Interviewer: The target is the ribonuclease VapC from Sphingomonadales: MTEPAFLLDTNILIYLIDGTSETLRARVEDREPGELITSTLCVAEAAFGLRDDPAAQARLDMLLDIVKPAPFTLEAARQFPGVPFRRGKLDRFIAAHVLALGLVLVTNNPGDFADVPNLRIENWTI

The starting minibinder is: KKKEKYTDKDIEDLAKEVIEKVKRGEEIYFKDFDYLKVSESLRAFFKILEEADKNGYEKKPAPNPGDPGHVYRIIFKKR

A model of the two together, with the target as the first chain:
Amino acid sequence: MTEPAFLLDTNILIYLIDGTSETLRARVEDREPGELITSTLCVAEAAFGLRDDPAAQARLDMLLDIVKPAPFTLEAARQFPGVPFRRGKLDRFIAAHVLALGLVLVTNNPGDFADVPNLRIENWTI
Amino acid sequence: KKKEKYTDKDIEDLAKEVIEKVKRGEEIYFKDFDYLKVSESLRAFFKILEEADKNGYEKKPAPNPGDPGHVYRIIFKKR
Repeated sequence: MTEPAFLLDTNILIYLIDGTSETLRARVEDREPGELITSTLCVAEAAFGLRDDPAAQARLDMLLDIVKPAPFTLEAARQFPGVPFRRGKLDRFIAAHVLALGLVLVTNNPGDFADVPNLRIENWTI
Repeated sequence: KKKEKYTDKDIEDLAKEVIEKVKRGEEIYFKDFDYLKVSESLRAFFKILEEADKNGYEKKPAPNPGDPGHVYRIIFKKR
């Protein structure tokens, strides 16, 4: 039985869809189904970014069977006060979600999250 | 039990087989691919989308997106 361990942020989903990061592919190579999830917030951001690209939208739809989106819950909302405020940033809510789940955040922009206490972060693009 | 990595040819063959099933009207499910690791599943699914397009098929959303089981079937319709 495979439990979730890693939550993939929006840009990681995009990298998986376009397939251009060899380093990310190597990190994903031998993962079992169920180890990787994402947030419904990341899906919203990806869907918006891909709104003019039907082929990429279809790839996202298929990807989400492998990388299951977790709903943003009341428990995630309750983590939000512990996340330092940054104006206009969805990543504040994503950080709260990862903290509530007790997972490792996978991002290509660890600096955007460096101010969040107790957040475990990995960058699979390097 | 331990599986060697799937080659690009293996993935291509799998995708073509899936589209032949679609042409015959057979149902395709995400669970049919649970034996694959994450990377293999991604390669297979993306190749299946390519083969569907080549054969004039379009992936359609599952009928009941709010149903807990709504994404278990992969639906293609002829354009």

Every structure and every effect on binding here is computed, not measured.

The first step is V38D. The binder's V38, in helix 2, rests against target V28, R31 and I66 and shares a backbone hydrogen bond with R31. Better binder, worse binder, or equivalent?

Designer: A worse binder, as predicted, so the baseline stays. The variant has no reliable placement on the target. Burying a charge beside valine and isoleucine is probably costly.

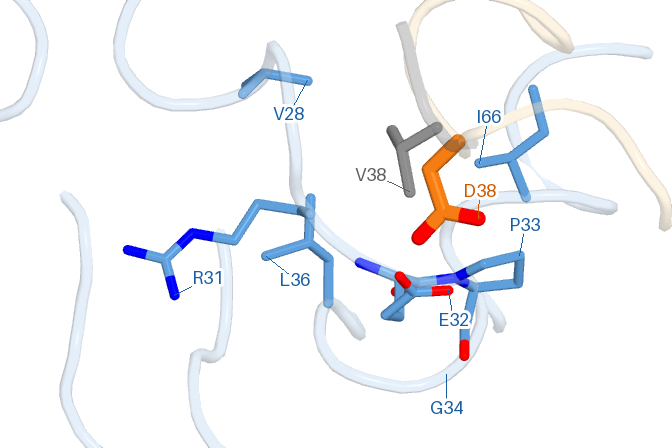
V38D laid onto the earlier design's pose, with the old side chain gray, the new one orange, and target residues including V28, R31 and I66 blue. Dashes in these pictures mark polar contacts in a single prediction; some don't hold up in repeat predictions, and the text doesn't count them.

Interviewer: The binder's L42, also in helix 2, touches target I66. What's the effect of L42Y on binding?

Designer: Neutral, by prediction, and the leucine stays. Tyrosine reaches target L16 and L63 instead. Binder D8 gains a salt bridge to target R25, while binder K37 loses one to target E32, so gains and losses may cancel.

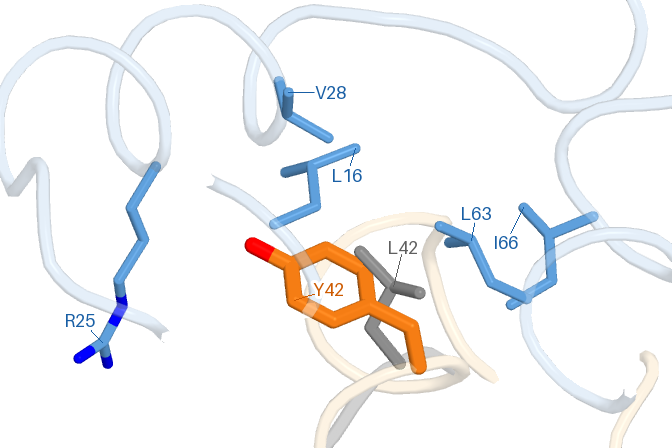
L42Y with target L16, R25, L63 and I66.

Interviewer: Further along that helix, F45 lies against target M62 and I66. Does F45Y disrupt association?

Designer: No, association is predicted to improve, and this becomes the baseline. The ring keeps both contacts and adds packing and a hydrogen bond with target D65. That hydroxyl bond likely outweighs losing the contacts of binder K37 with target E32 and binder V38 with target V28.

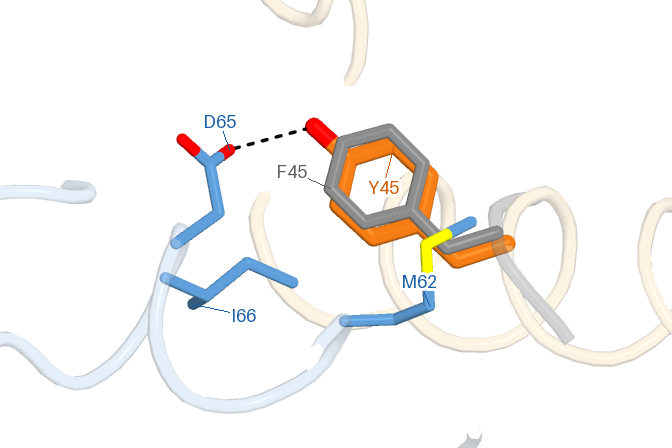
F45Y with target M62, D65 and I66.

Interviewer: Its neighbour F46 contacts target I17 and R59. Is F46R expected to enhance or reduce affinity?

Designer: It's expected to reduce it sharply, so the swap is dropped. No dependable complex emerges. Arginine presumably gives up aromatic packing and brings a positive charge up against target R59.

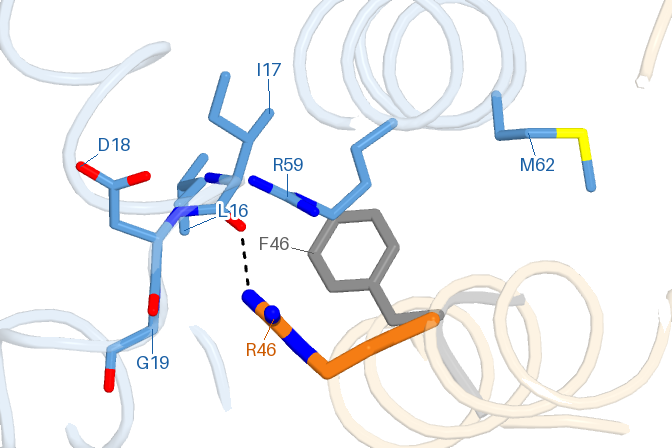
F46R with target L16, I17, R59 and M62.

Interviewer: The binder's P61, in strand 1, only grazes target D61. How do you rate P61I?

Designer: A worse binder in the prediction, so proline stays. Isoleucine hardly reaches that aspartate either, and binder G69 and H70 gain hydrogen bonds to target K68 and D65. The contacts don't explain the decline.

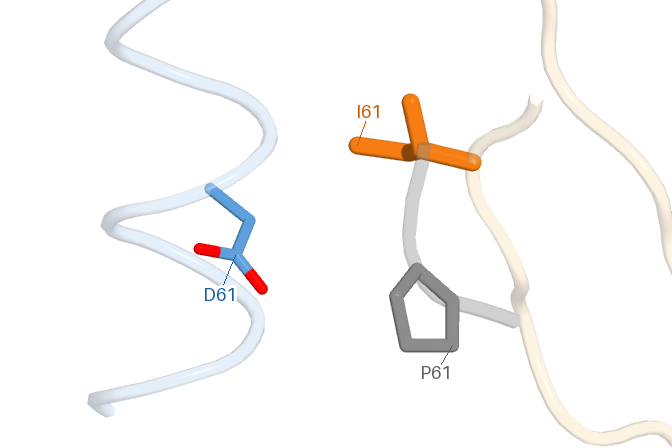
P61I beside target D61, with the old binder laid onto the new pose.

Interviewer: In binder helix 2, S39 touches target E29 and hydrogen-bonds to its backbone. What's the effect of S39T?

Designer: Negative for predicted binding, and the baseline holds. Threonine contacts target V28 and E29 but lacks the hydrogen bond, and binder Y45 stops packing against target D65. The extra methyl may crowd a close approach.

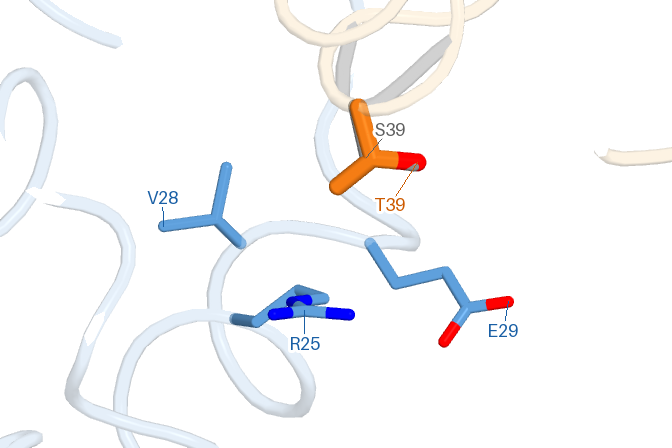
S39T with target R25, V28 and E29.

Interviewer: The binder's I74, in strand 2, leans on target M62. Does I74W disrupt association?

Designer: Yes, severely in the prediction, so isoleucine stays. The binder can't be placed with confidence. Binder F30, Y45 and L49 already surround that methionine, probably leaving no room for tryptophan.

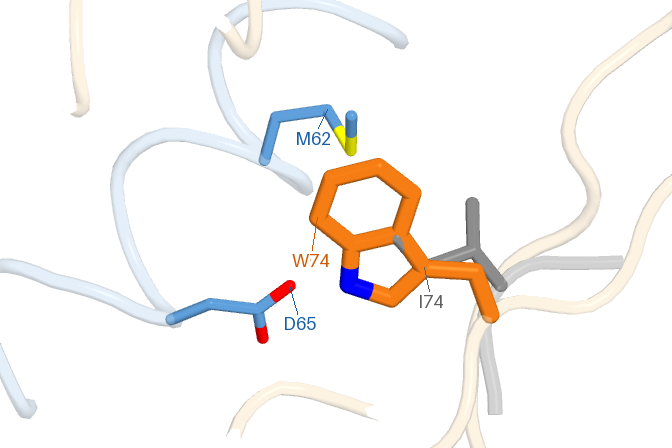
I74W with target M62 and D65.

Interviewer: Back to binder F46, against target I17 and R59. Should F46Y raise or lower affinity?

Designer: It's expected to do neither, and phenylalanine stays. Tyrosine keeps both contacts and hydrogen-bonds to the backbone of target L16. Taken with the arginine result, this suggests the ring is what matters. The new bond may only repay the cost of stripping water from the hydroxyl.

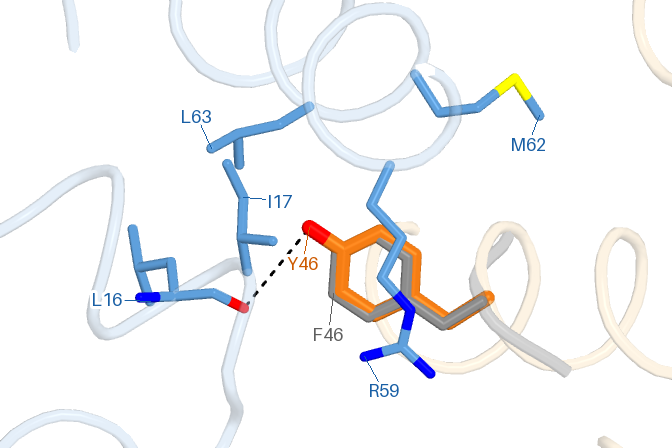
F46Y with target L16, I17 and R59.

Interviewer: Evaluate L42F, replacing the binder leucine that meets target I66: better, worse, or equivalent?

Designer: Worse, as modelled, so it isn't kept. Phenylalanine touches target L16, L63 and I66, yet that wider reach doesn't help. Neither ring improves on leucine, and the contacts don't settle why tyrosine is better tolerated.

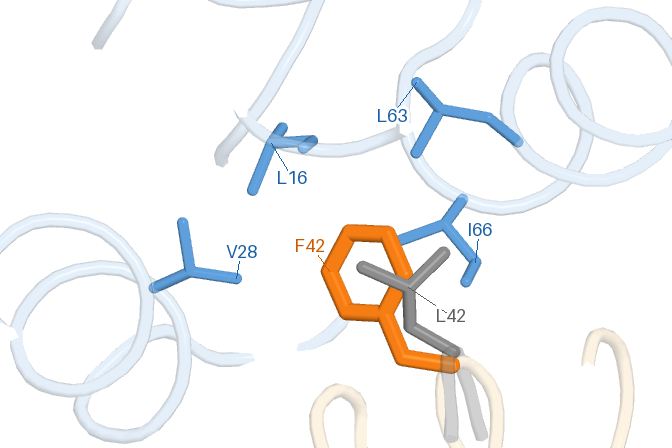
L42F with target L16, V28, L63 and I66.

Interviewer: S39G removes the binder side chain that sits against target E29, where serine bonds to the backbone. Its effect?

Designer: Positive, by prediction, so it joins F45Y in the baseline. Glycine bonds backbone to backbone with target E29, as binder V38 now does with target R31. Binder K37 and R43 gain salt bridges to target E32 and E29. Since the larger threonine fares worse, a minimal residue probably lets the backbones settle together.

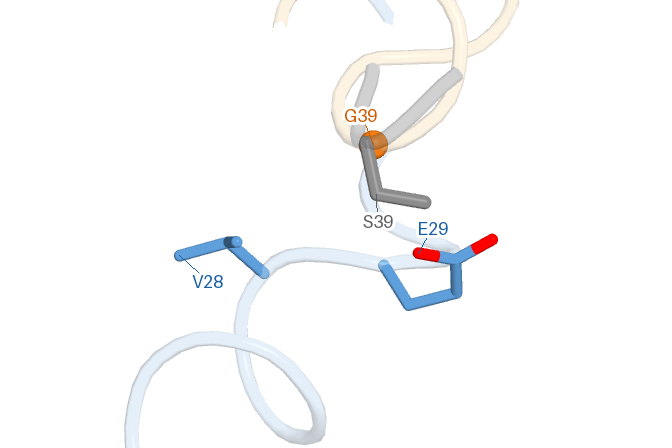
S39G with target V28 and E29.

Interviewer: The binder's K59, in strand 1, touches target A58 and M62 and forms a salt bridge with target D61. Does K59A disrupt association?

Designer: No, predicted association is promoted, and the swap is carried forward. Alanine makes no consistent contact itself, but binder P61 now nestles against target D61 and M62, and binder K37 reaches target D30. Removing the long lysine may allow a closer fit worth more than its salt bridge.

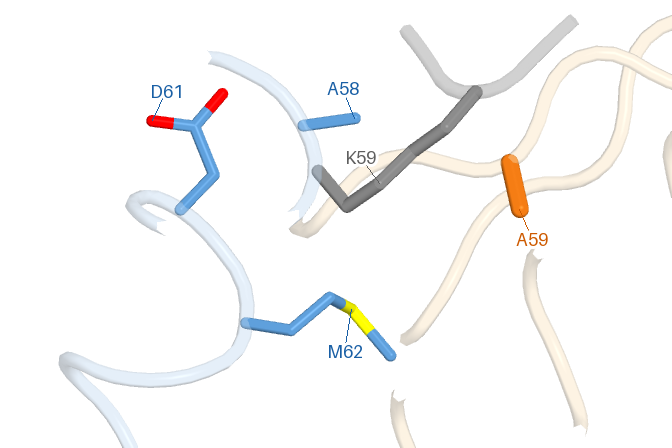
K59A with target A58, D61 and M62.

Interviewer: In this baseline, binder V38 contacts target V28, R31 and I66, with its backbone bond to R31. Is V38N affinity-enhancing or affinity-reducing?

Designer: It's expected to be strongly reducing, so valine stays. Asparagine still meets target V28 and I66 and bonds to the R31 backbone, but the backbone-to-backbone bond goes, and binder K37 loses target D30 and E32. As with aspartate, a polar group seems ill suited to this nonpolar spot.

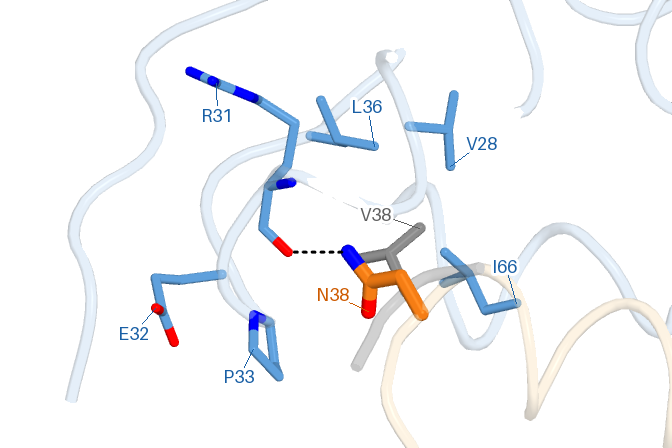
V38N with target V28, R31, E32 and I66.

Interviewer: In the adjoining binder loop, K37 touches target D30 and E32, forming a salt bridge with the latter. Is K37Q better, worse, or equivalent?

Designer: About equivalent in predicted binding, and lysine stays. Glutamine only brushes target E29 and D30. New contacts may compensate: binder V38 with target E32 and P33, and binder H70 with target K68.

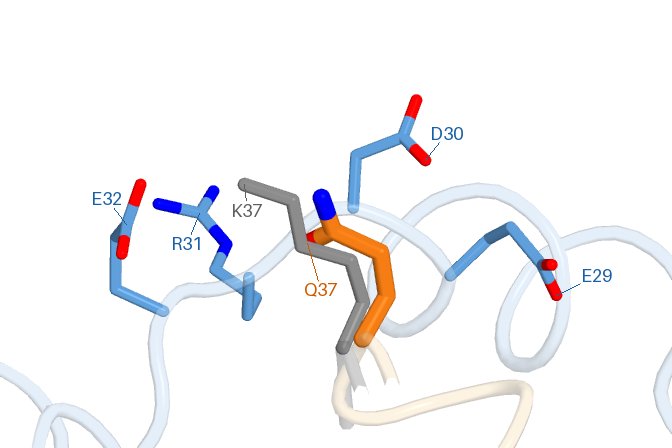
K37Q with target E29, D30, R31 and E32.

Interviewer: And what's the effect of K37E, replacing that same partner of target D30 and E32?

Designer: Strongly negative, as computed, so the baseline is unchanged. No trustworthy bound arrangement appears. Glutamate would face the acidic target residues E29, D30 and E32. Because neutral glutamine is tolerated, repulsion is a likelier cause than the missing salt bridge.

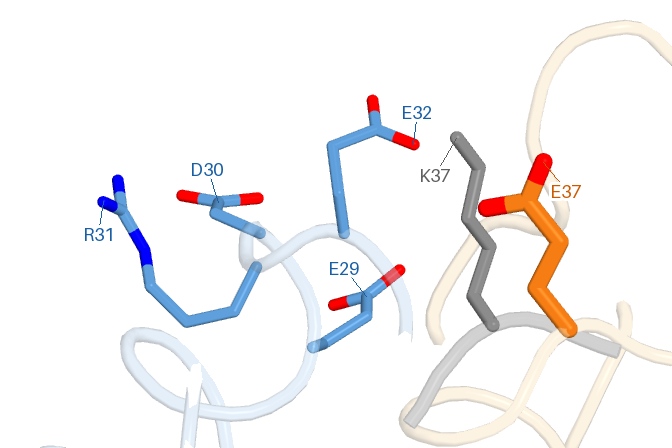
K37E with target E29, D30, R31 and E32.

Interviewer: The binder's S41, in helix 2, sits against target I66. Does S41Y disrupt association?

Designer: Yes, the predicted disruption is large, and serine stays. Tyrosine keeps the contact and hydrogen-bonds to target D65, with further contacts appearing elsewhere. Those gains don't explain the drop, though the ring might crowd the area binder Y45 already occupies.

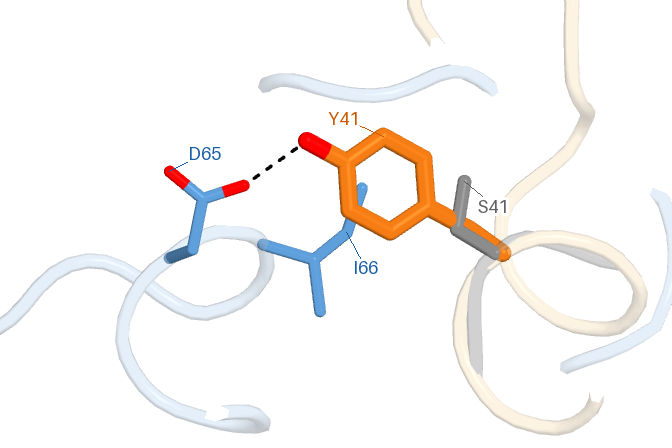
S41Y with target D65 and I66.

Interviewer: F30, in a binder loop, lies on target M62 and D65. Would you expect F30L to enhance or reduce affinity?

Designer: It's expected to reduce it, so the swap isn't kept. Leucine touches the same residues, but perhaps covers them less well than a broad, flat ring.

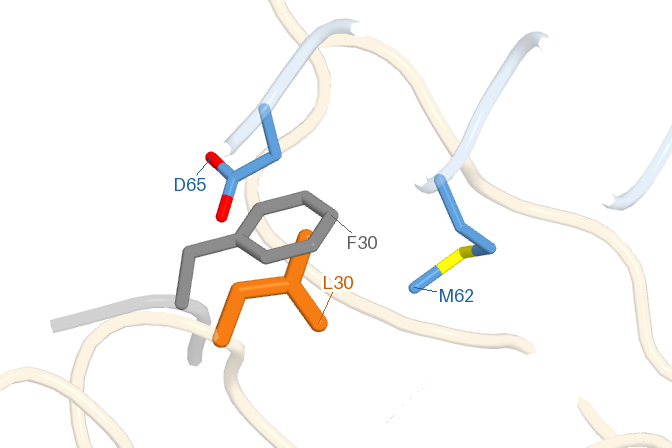
F30L with target M62 and D65.

Interviewer: Which design ranks best overall?

Designer: The one carrying F45Y, S39G and K59A. It has a confidently modelled interface and is predicted to bind far better than the start. Its sequence is: KKKEKYTDKDIEDLAKEVIEKVKRGEEIYFKDFDYLKVGESLRAYFKILEEADKNGYEAKPAPNPGDPGHVYRIIFKKR

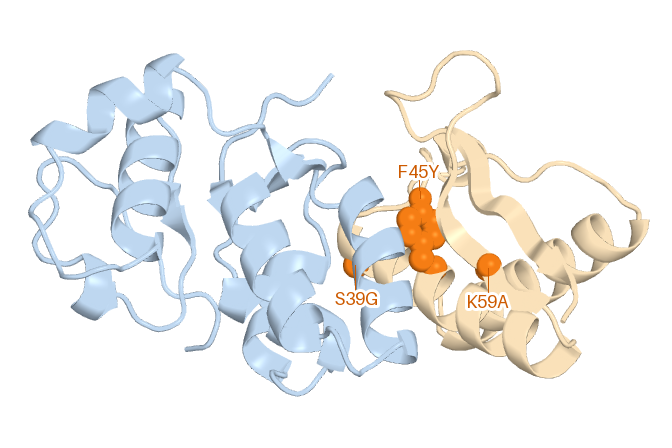
The whole final complex, with the target pale blue, the binder pale orange, and side chains that differ from the start as orange spheres.

Interviewer: So what does this target want from a binder?

Designer: The predictions favor a closely fitted, largely nonpolar surface around target M62 and I66. Binder F30, Y45, L49, P61 and I74 gather around the methionine, while V38, S41, L42 and Y45 cover the isoleucine. Aromatic rings suit binder positions 30, 45 and 46, with tyrosine at 45 bonding to target D65 and either phenylalanine or tyrosine at 46 lying against target I17 and R59.

They also favor small residues where the chains seem to draw close: glycine at binder position 39, serine at 41 and alanine at 59. Facing the target's acidic loop, binder K37 and R43 supply salt bridges, although glutamine serves about as well at 37.

In the binder, the predictions argue against polar residues at 38, a negative charge at 37, arginine at 46, extra bulk at 39, 41 or 74, phenylalanine at 42 and isoleucine at 61. Added contacts alone don't ensure better predicted binding, and a side chain's size and polarity appear to matter more.